# A minibinder against a Poribacteria NTPase

The target is an NTPase from a Poribacteria bacterium, possibly a single domain of the protein. Its site is a patch of strands and loops, with a contribution from a helix, where arginines and lysines lie beside a few nonpolar side chains.

Target sequence: MKKSNEKIKNILITGNPGVGKTTLIHRLISKLDVPAGGFYTSEIRDENGRRHGFKIISLNGDEGIMASVDIISKNKVSKYGVDVETIDRIGVNAIEEAIENNKIIVIDEIGRMELFSKRFQDITISALNSPSLVLGTISAKDNAFTKKIKERQDTKIVTLTKQNFAEIETYLERLLLKSEPFSKKIDGSQE

Starting minibinder, 93 residues: MSKKEKLLGFFETLKEDFKVHIKQYKKGEFDKIQLEDFKEFWEDDVIDFEVPEEYIKKINKYFEILKKNLTLEVLEYVAKLVEEMDEEVKKSN

The binder meets this site with helices 1 and 2. All structures and outcomes here come from comparing computed models of the interface, not from measurement. Each step edits the best design so far, called the reference, and is judged against it.

## Helix 2 and the target's strands

Step 1 is D37E+E40R, and against the target this variant is predicted to perform on par with the starting reference. In helix 2, Glu37 keeps the aspartate's salt bridge to target Arg112 and its packing against Val77 and Ser78. The binder's Arg40 gives up a salt bridge to target Lys141 and sits near the like charge of Arg112, but a new hydrogen bond to Ser139 may compensate. Neither edit is kept.

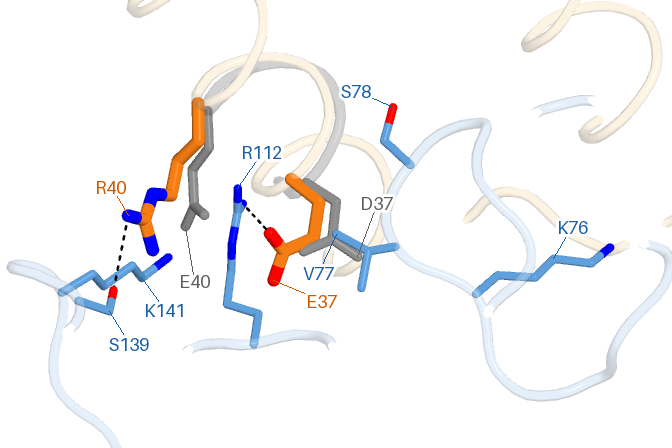
D37E+E40R beside target Arg112, Ser139 and Lys141, with old side chains gray, new ones orange and target residues blue. In every panel, a dashed line is a polar contact in that particular model; a bond that most other predictions lack is treated as absent in the text.

Step 2, E16Q+D37S, is by the model's reckoning as good a binder as the reference, which stays. Binder position 16 loses only a glancing contact with target Arg50. The binder's Ser37 hydrogen-bonds to target Arg112 while its Glu40 takes over the salt bridge, suggesting that neighboring acids can share this job.

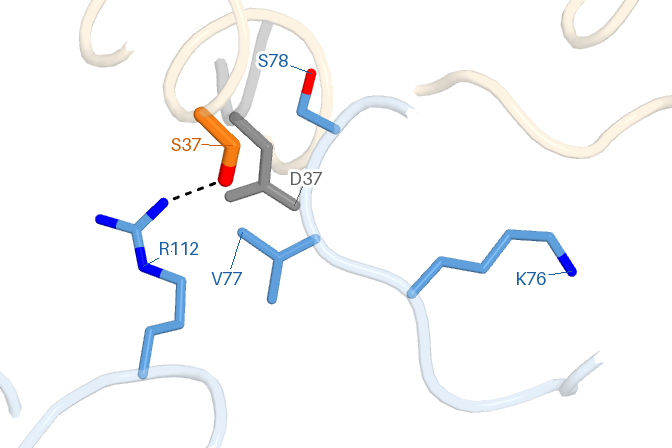
D37S with target Val77, Ser78 and Arg112.

In step 3, F38P+F41H is expected to bind far worse than the reference and is dropped. The binder's Phe41 lies against target Phe54, Val77, Ser78 and Tyr80, while its Phe38 only brushes Ser78. The variant cannot be placed reliably. Proline may disrupt helix 2, although its effect cannot be separated from the histidine's.

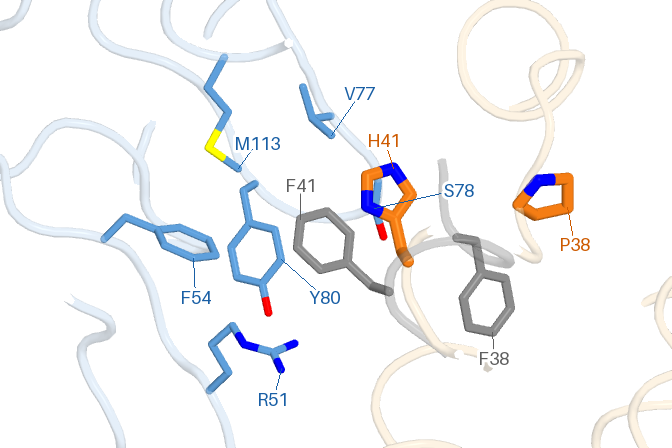
F38P+F41H laid onto the earlier design's pose, near target Phe54, Val77, Ser78 and Tyr80.

Step 4, Q34G+D45S, gives a looser predicted binder and is set aside. It removes the hydrogen bonds from binder Gln34 to the backbone of target Lys76 and Ser78, and the salt bridge from binder Asp45 to target Arg51. Either loss could matter, and the new pose is too uncertain to say more.

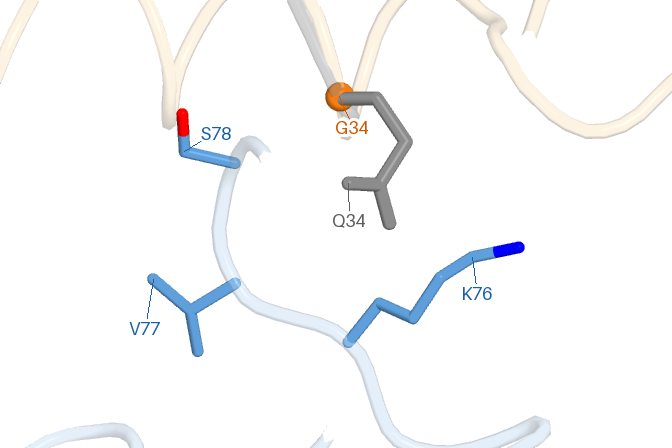
Q34G beside target Lys76, Val77 and Ser78.

## Around the rim of the site

Step 5 is G9N, which is predicted to perform better against the target than the reference. Gly9 in helix 1 has no lasting contact, whereas asparagine reaches Asn48 in a target loop. The binder's Val20 also settles against target Lys79. The added side chain seems to extend the interface, and G9N is carried forward.

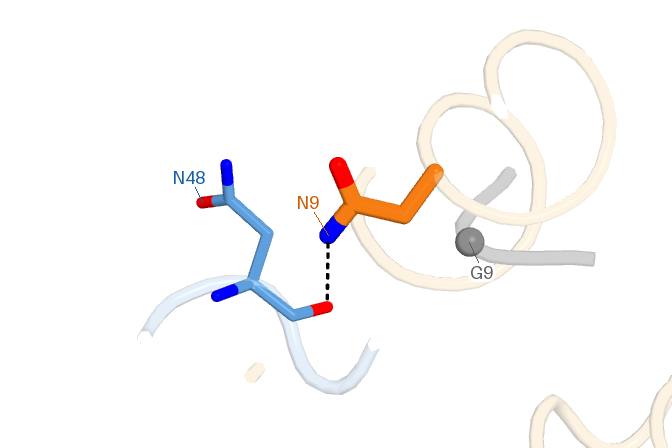
G9N next to target Asn48.

Step 6, I33Q, makes a stronger binder by the model's reckoning. Ile33 in helix 2 only grazes target Arg112, but glutamine rests against it. A longer, flexible, polar side chain plausibly suits this charged neighbor better than a branched hydrocarbon does. The edit joins the reference.

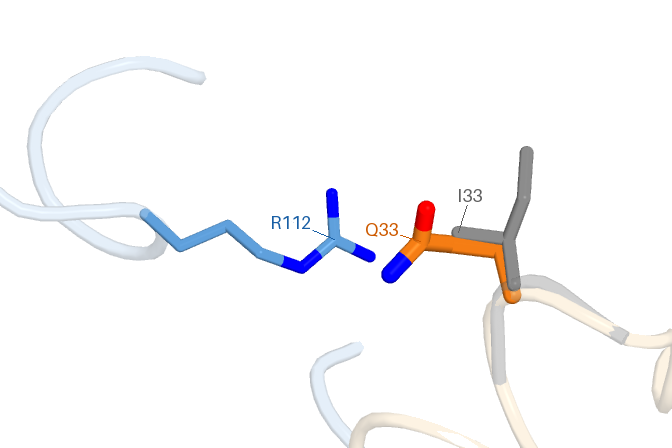
I33Q next to target Arg112.

In step 7, I47Y is expected to bind about the same as the reference. The binder's Ile47 has no stable partner, and tyrosine reaches target Gly18. The added contact brings no evident benefit, so isoleucine stays.

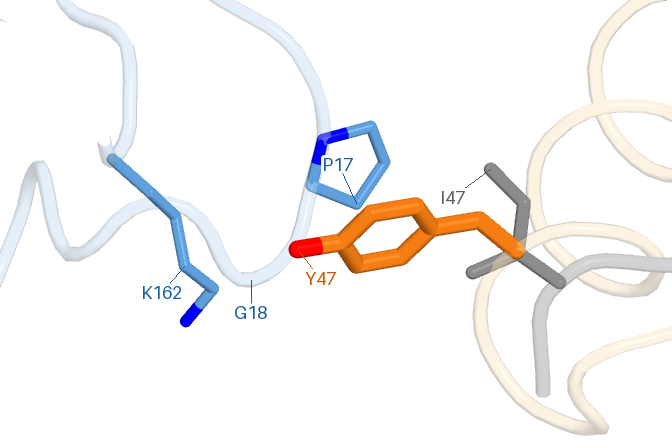
I47Y near target Pro17, Gly18 and Lys162.

## The target's stretch from Arg45 to Arg51

Step 8, N9H+D45I, is modelled as a much looser binder and is discarded. Binder Asn9 hydrogen-bonds to the backbone of target Asn48, while histidine merely skims that loop. The binder's Ile45 cannot keep the aspartate's salt bridge to target Arg51, and its Glu40 loses the bridge to target Lys141. Polar contacts disappear at both edited positions, so neither edit can be blamed alone.

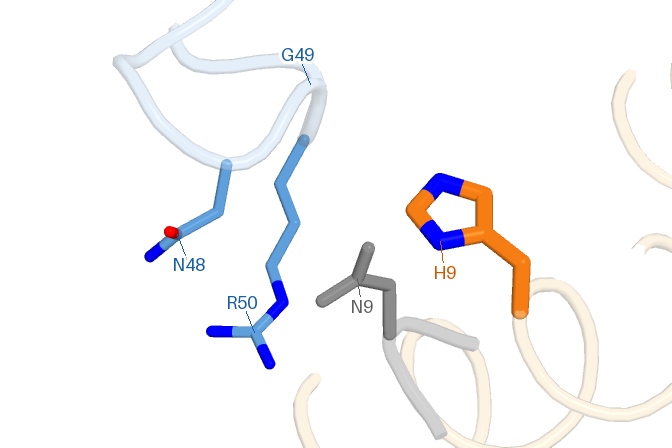
N9H beside target Asn48, Gly49 and Arg50.

Step 9 is T13H+D45Q, predicted to perform far worse against the target than the reference, which stands. Binder Thr13 has only faint contact with target Arg50 and Lys79, and the variant has no dependable pose. Serine, isoleucine and glutamine at binder position 45 all accompany setbacks, which suggests that the charge facing target Arg51 matters, though none is tested alone.

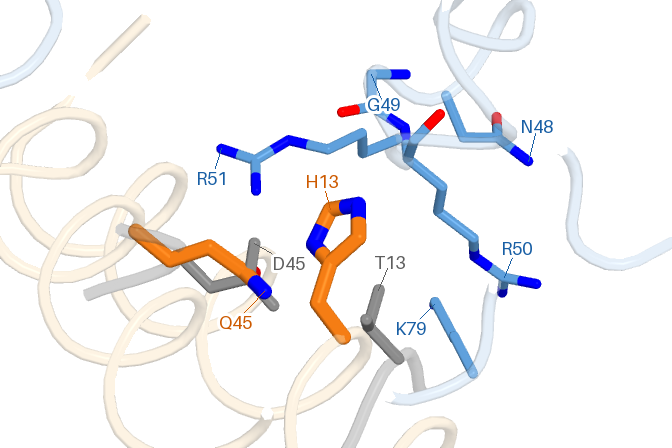
T13H+D45Q near target Arg50, Arg51 and Lys79.

Step 10, E12K+D48Y, is by the model's reckoning a stronger binder and becomes the reference. Binder Asp48 forms salt bridges with target Arg45 and Arg51 but sits near the like charge of Glu43. Tyrosine instead lies against target Arg45 and Gly49, and the binder's Asp45 gains a bridge to that arginine. Binder position 12 largely loses contact with target Arg50. Added packing and relief from repulsion may explain the gain, but the edits are not separated.

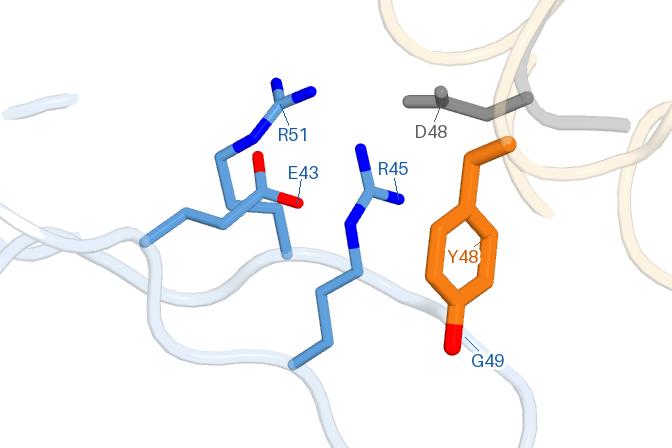
D48Y among target Glu43, Arg45, Gly49 and Arg51.

## The target's stretch from Lys76 to Tyr80

In step 11, D17W is expected to bind far worse than the reference and is rejected. Asp17 in helix 1 forms a salt bridge with target Lys79. Tryptophan spreads over the target's Ser78, Lys79 and Tyr80, yet the broader contact apparently cannot replace the charge pair.

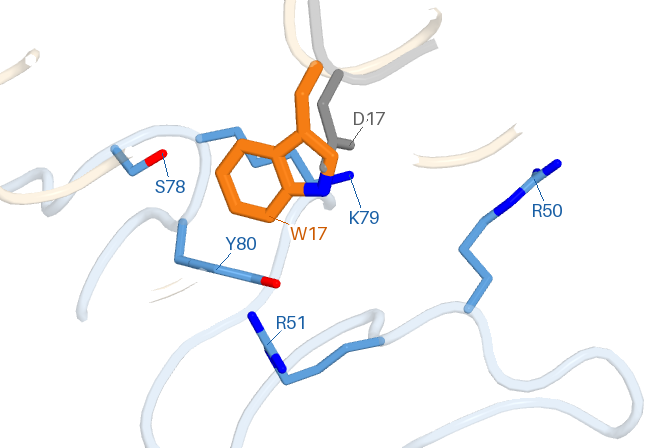
D17W beside target Ser78, Lys79 and Tyr80.

Step 12, F41E, leaves predicted binding on par with the reference and is not adopted. The binder's Phe41 packs against target Arg51, Phe54, Val77, Ser78 and Tyr80. Glutamate trades most of this for salt bridges to target Arg51 and Lys79 and a hydrogen bond to Tyr80. Elsewhere, binder Thr13 and Asp44 gain contacts, but its His21 loses a hydrogen bond to target Ser78 and its Asp45 loses the bridge to target Arg51. Gains and losses seem to cancel on this partly nonpolar, partly charged patch.

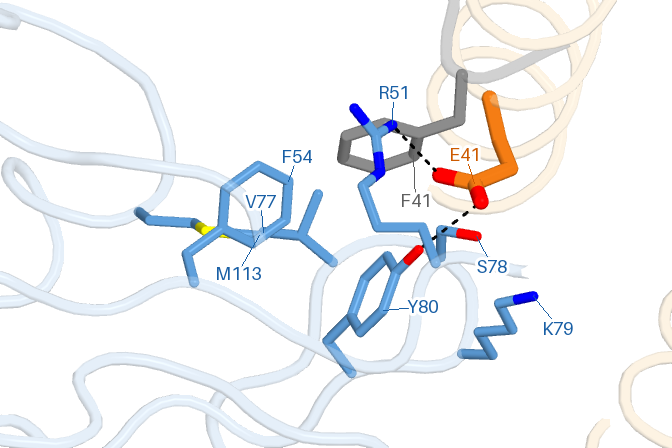
F41E among target Arg51, Phe54, Lys79 and Tyr80.

Step 13 is E29K, predicted to perform on par with the reference against the target. Reversing this charge in a binder loop removes a salt bridge to target Lys76. That pair seems to contribute little, perhaps because the loop is mobile. The binder keeps Glu29.

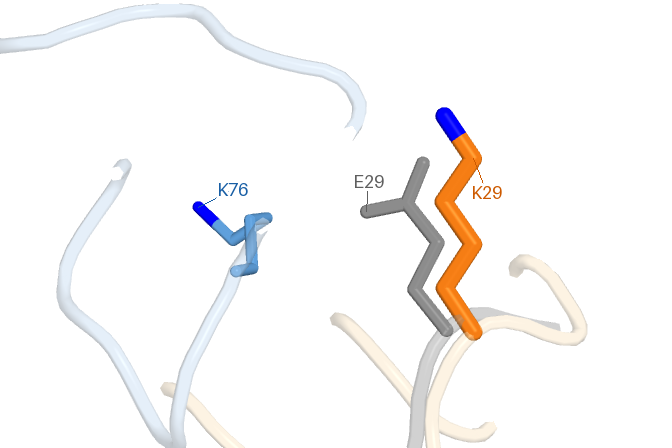
E29K near target Lys76.

## Both helices across the site

Step 14, E16L, is by the model's reckoning as good a binder as the reference, which is unchanged. Both glutamate and leucine at this helix 1 position scarcely reach target Arg50, so their chemistry probably matters little.

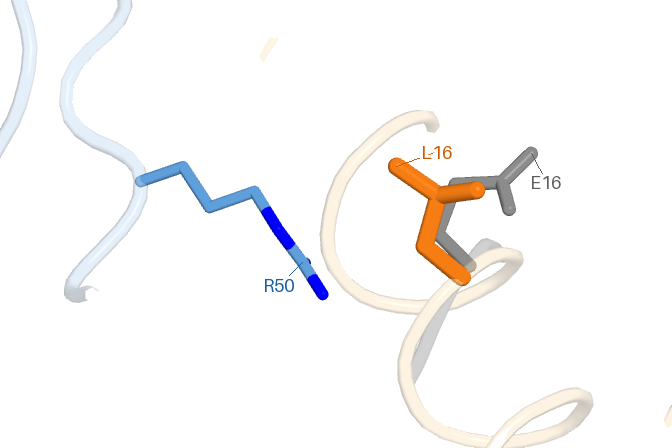
E16L near target Arg50.

In step 15, K12E+F41L is expected to bind better than the reference, and both edits are kept. Binder position 12 returns to glutamate, still with only slight contact to target Arg50. The binder's Leu41 lets go of target Val77 and Ser78, stays against Arg51, Phe54 and Tyr80, and adds a backbone hydrogen bond to Arg51. The smaller side chain may permit a closer fit, though the restored negative charge could also help near this basic site.

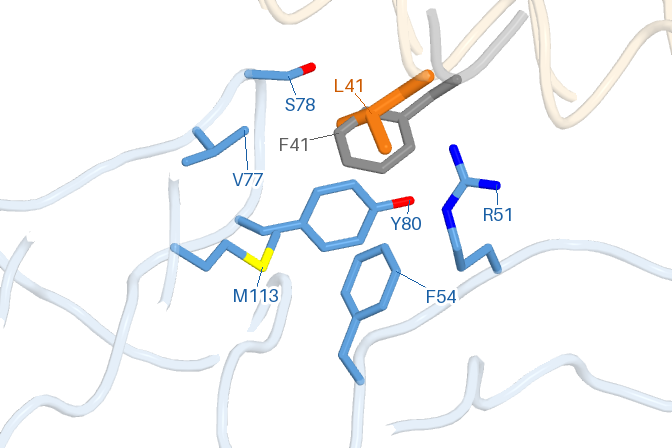
F41L among target Arg51, Phe54 and Tyr80.

Step 16, F49P, yields a looser predicted binder and is not retained. Phe49 in helix 2 rests on target Gly49. Proline loses that contact, as does the binder's neighboring Tyr48, perhaps because the helix is distorted. New packing between binder Glu12 and target Arg50 does not make up the difference.

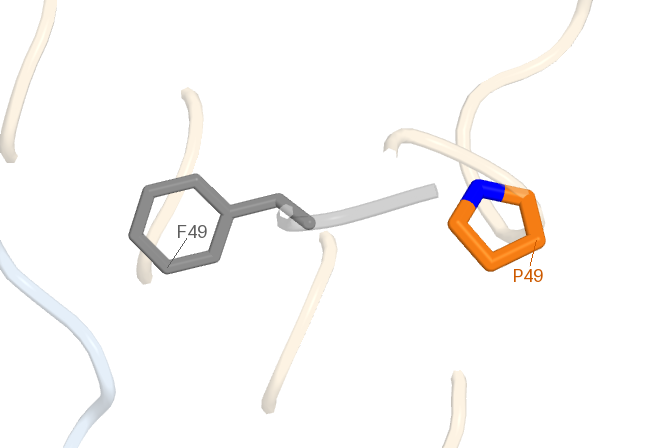
F49P with the old binder laid onto the new pose and no target residue close enough to draw.

Step 17 is D37F+F38N, predicted to perform far worse against the target, so the reference holds. The binder's Phe37 still touches target Val77 and Arg112 but cannot form the salt bridge, which passes to binder Glu40. The binder's Asn38 hydrogen-bonds to target Ser78, while its His21 loses hold of Ser78 and Lys79. Since serine at 37 is tolerated in step 2, lost charge alone is an unlikely cause. The ring's bulk or the change at 38 may be responsible.

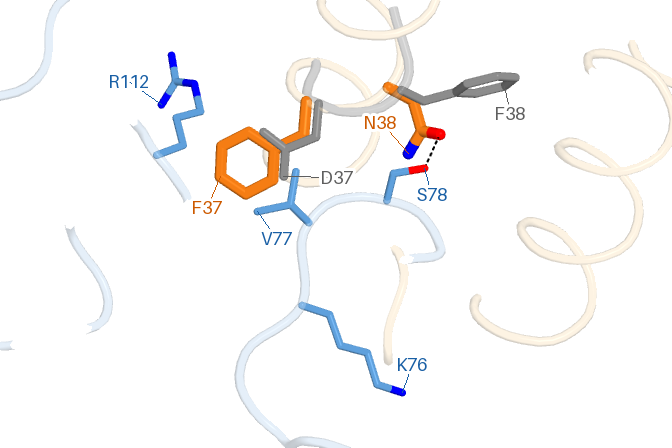
D37F+F38N beside target Val77, Ser78 and Arg112.

## The interface as a whole

The best design comes from step 15. It carries G9N+I33Q+F41L+D48Y and is predicted to bind far better than the start.

Final sequence: MSKKEKLLNFFETLKEDFKVHIKQYKKGEFDKQQLEDFKELWEDDVIYFEVPEEYIKKINKYFEILKKNLTLEVLEYVAKLVEEMDEEVKKSN

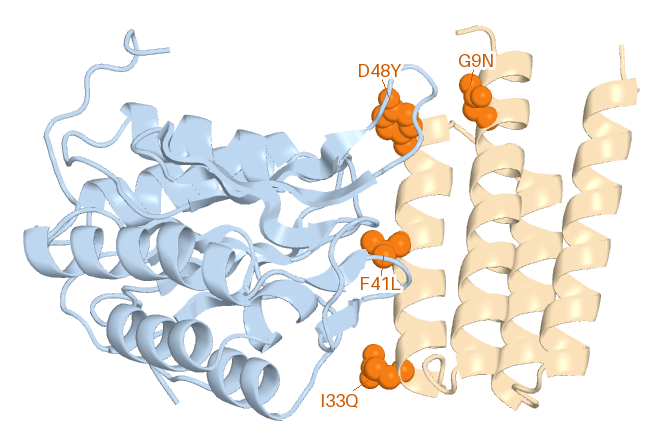
The final complex, with the target pale blue, the binder pale orange and side chains that differ from the start as orange spheres.

The predictions favor well-placed acids facing this basic site, especially binder Asp17 against target Lys79 and, less directly shown, binder Asp45 against target Arg45 and Arg51. Binder position 37, beside target Arg112, accepts an acid or serine. Neutral polar residues extend the contact: the binder's Asn9 meets target Asn48, its Gln33 meets Arg112, and its His21, Gln24 and Gln34 hydrogen-bond to Ser78.

For packing, the favored design has leucine at 41 against target Arg51, Phe54 and Tyr80, and aromatic residues at 48 and 49 against target Gly49. Binder positions 16, 29 and 47 tolerate the changes tried. The predictions argue against proline in helix 2, against trading the acids at 17 or 45 for uncharged side chains, and against combining a bulky ring at 37 with asparagine at 38.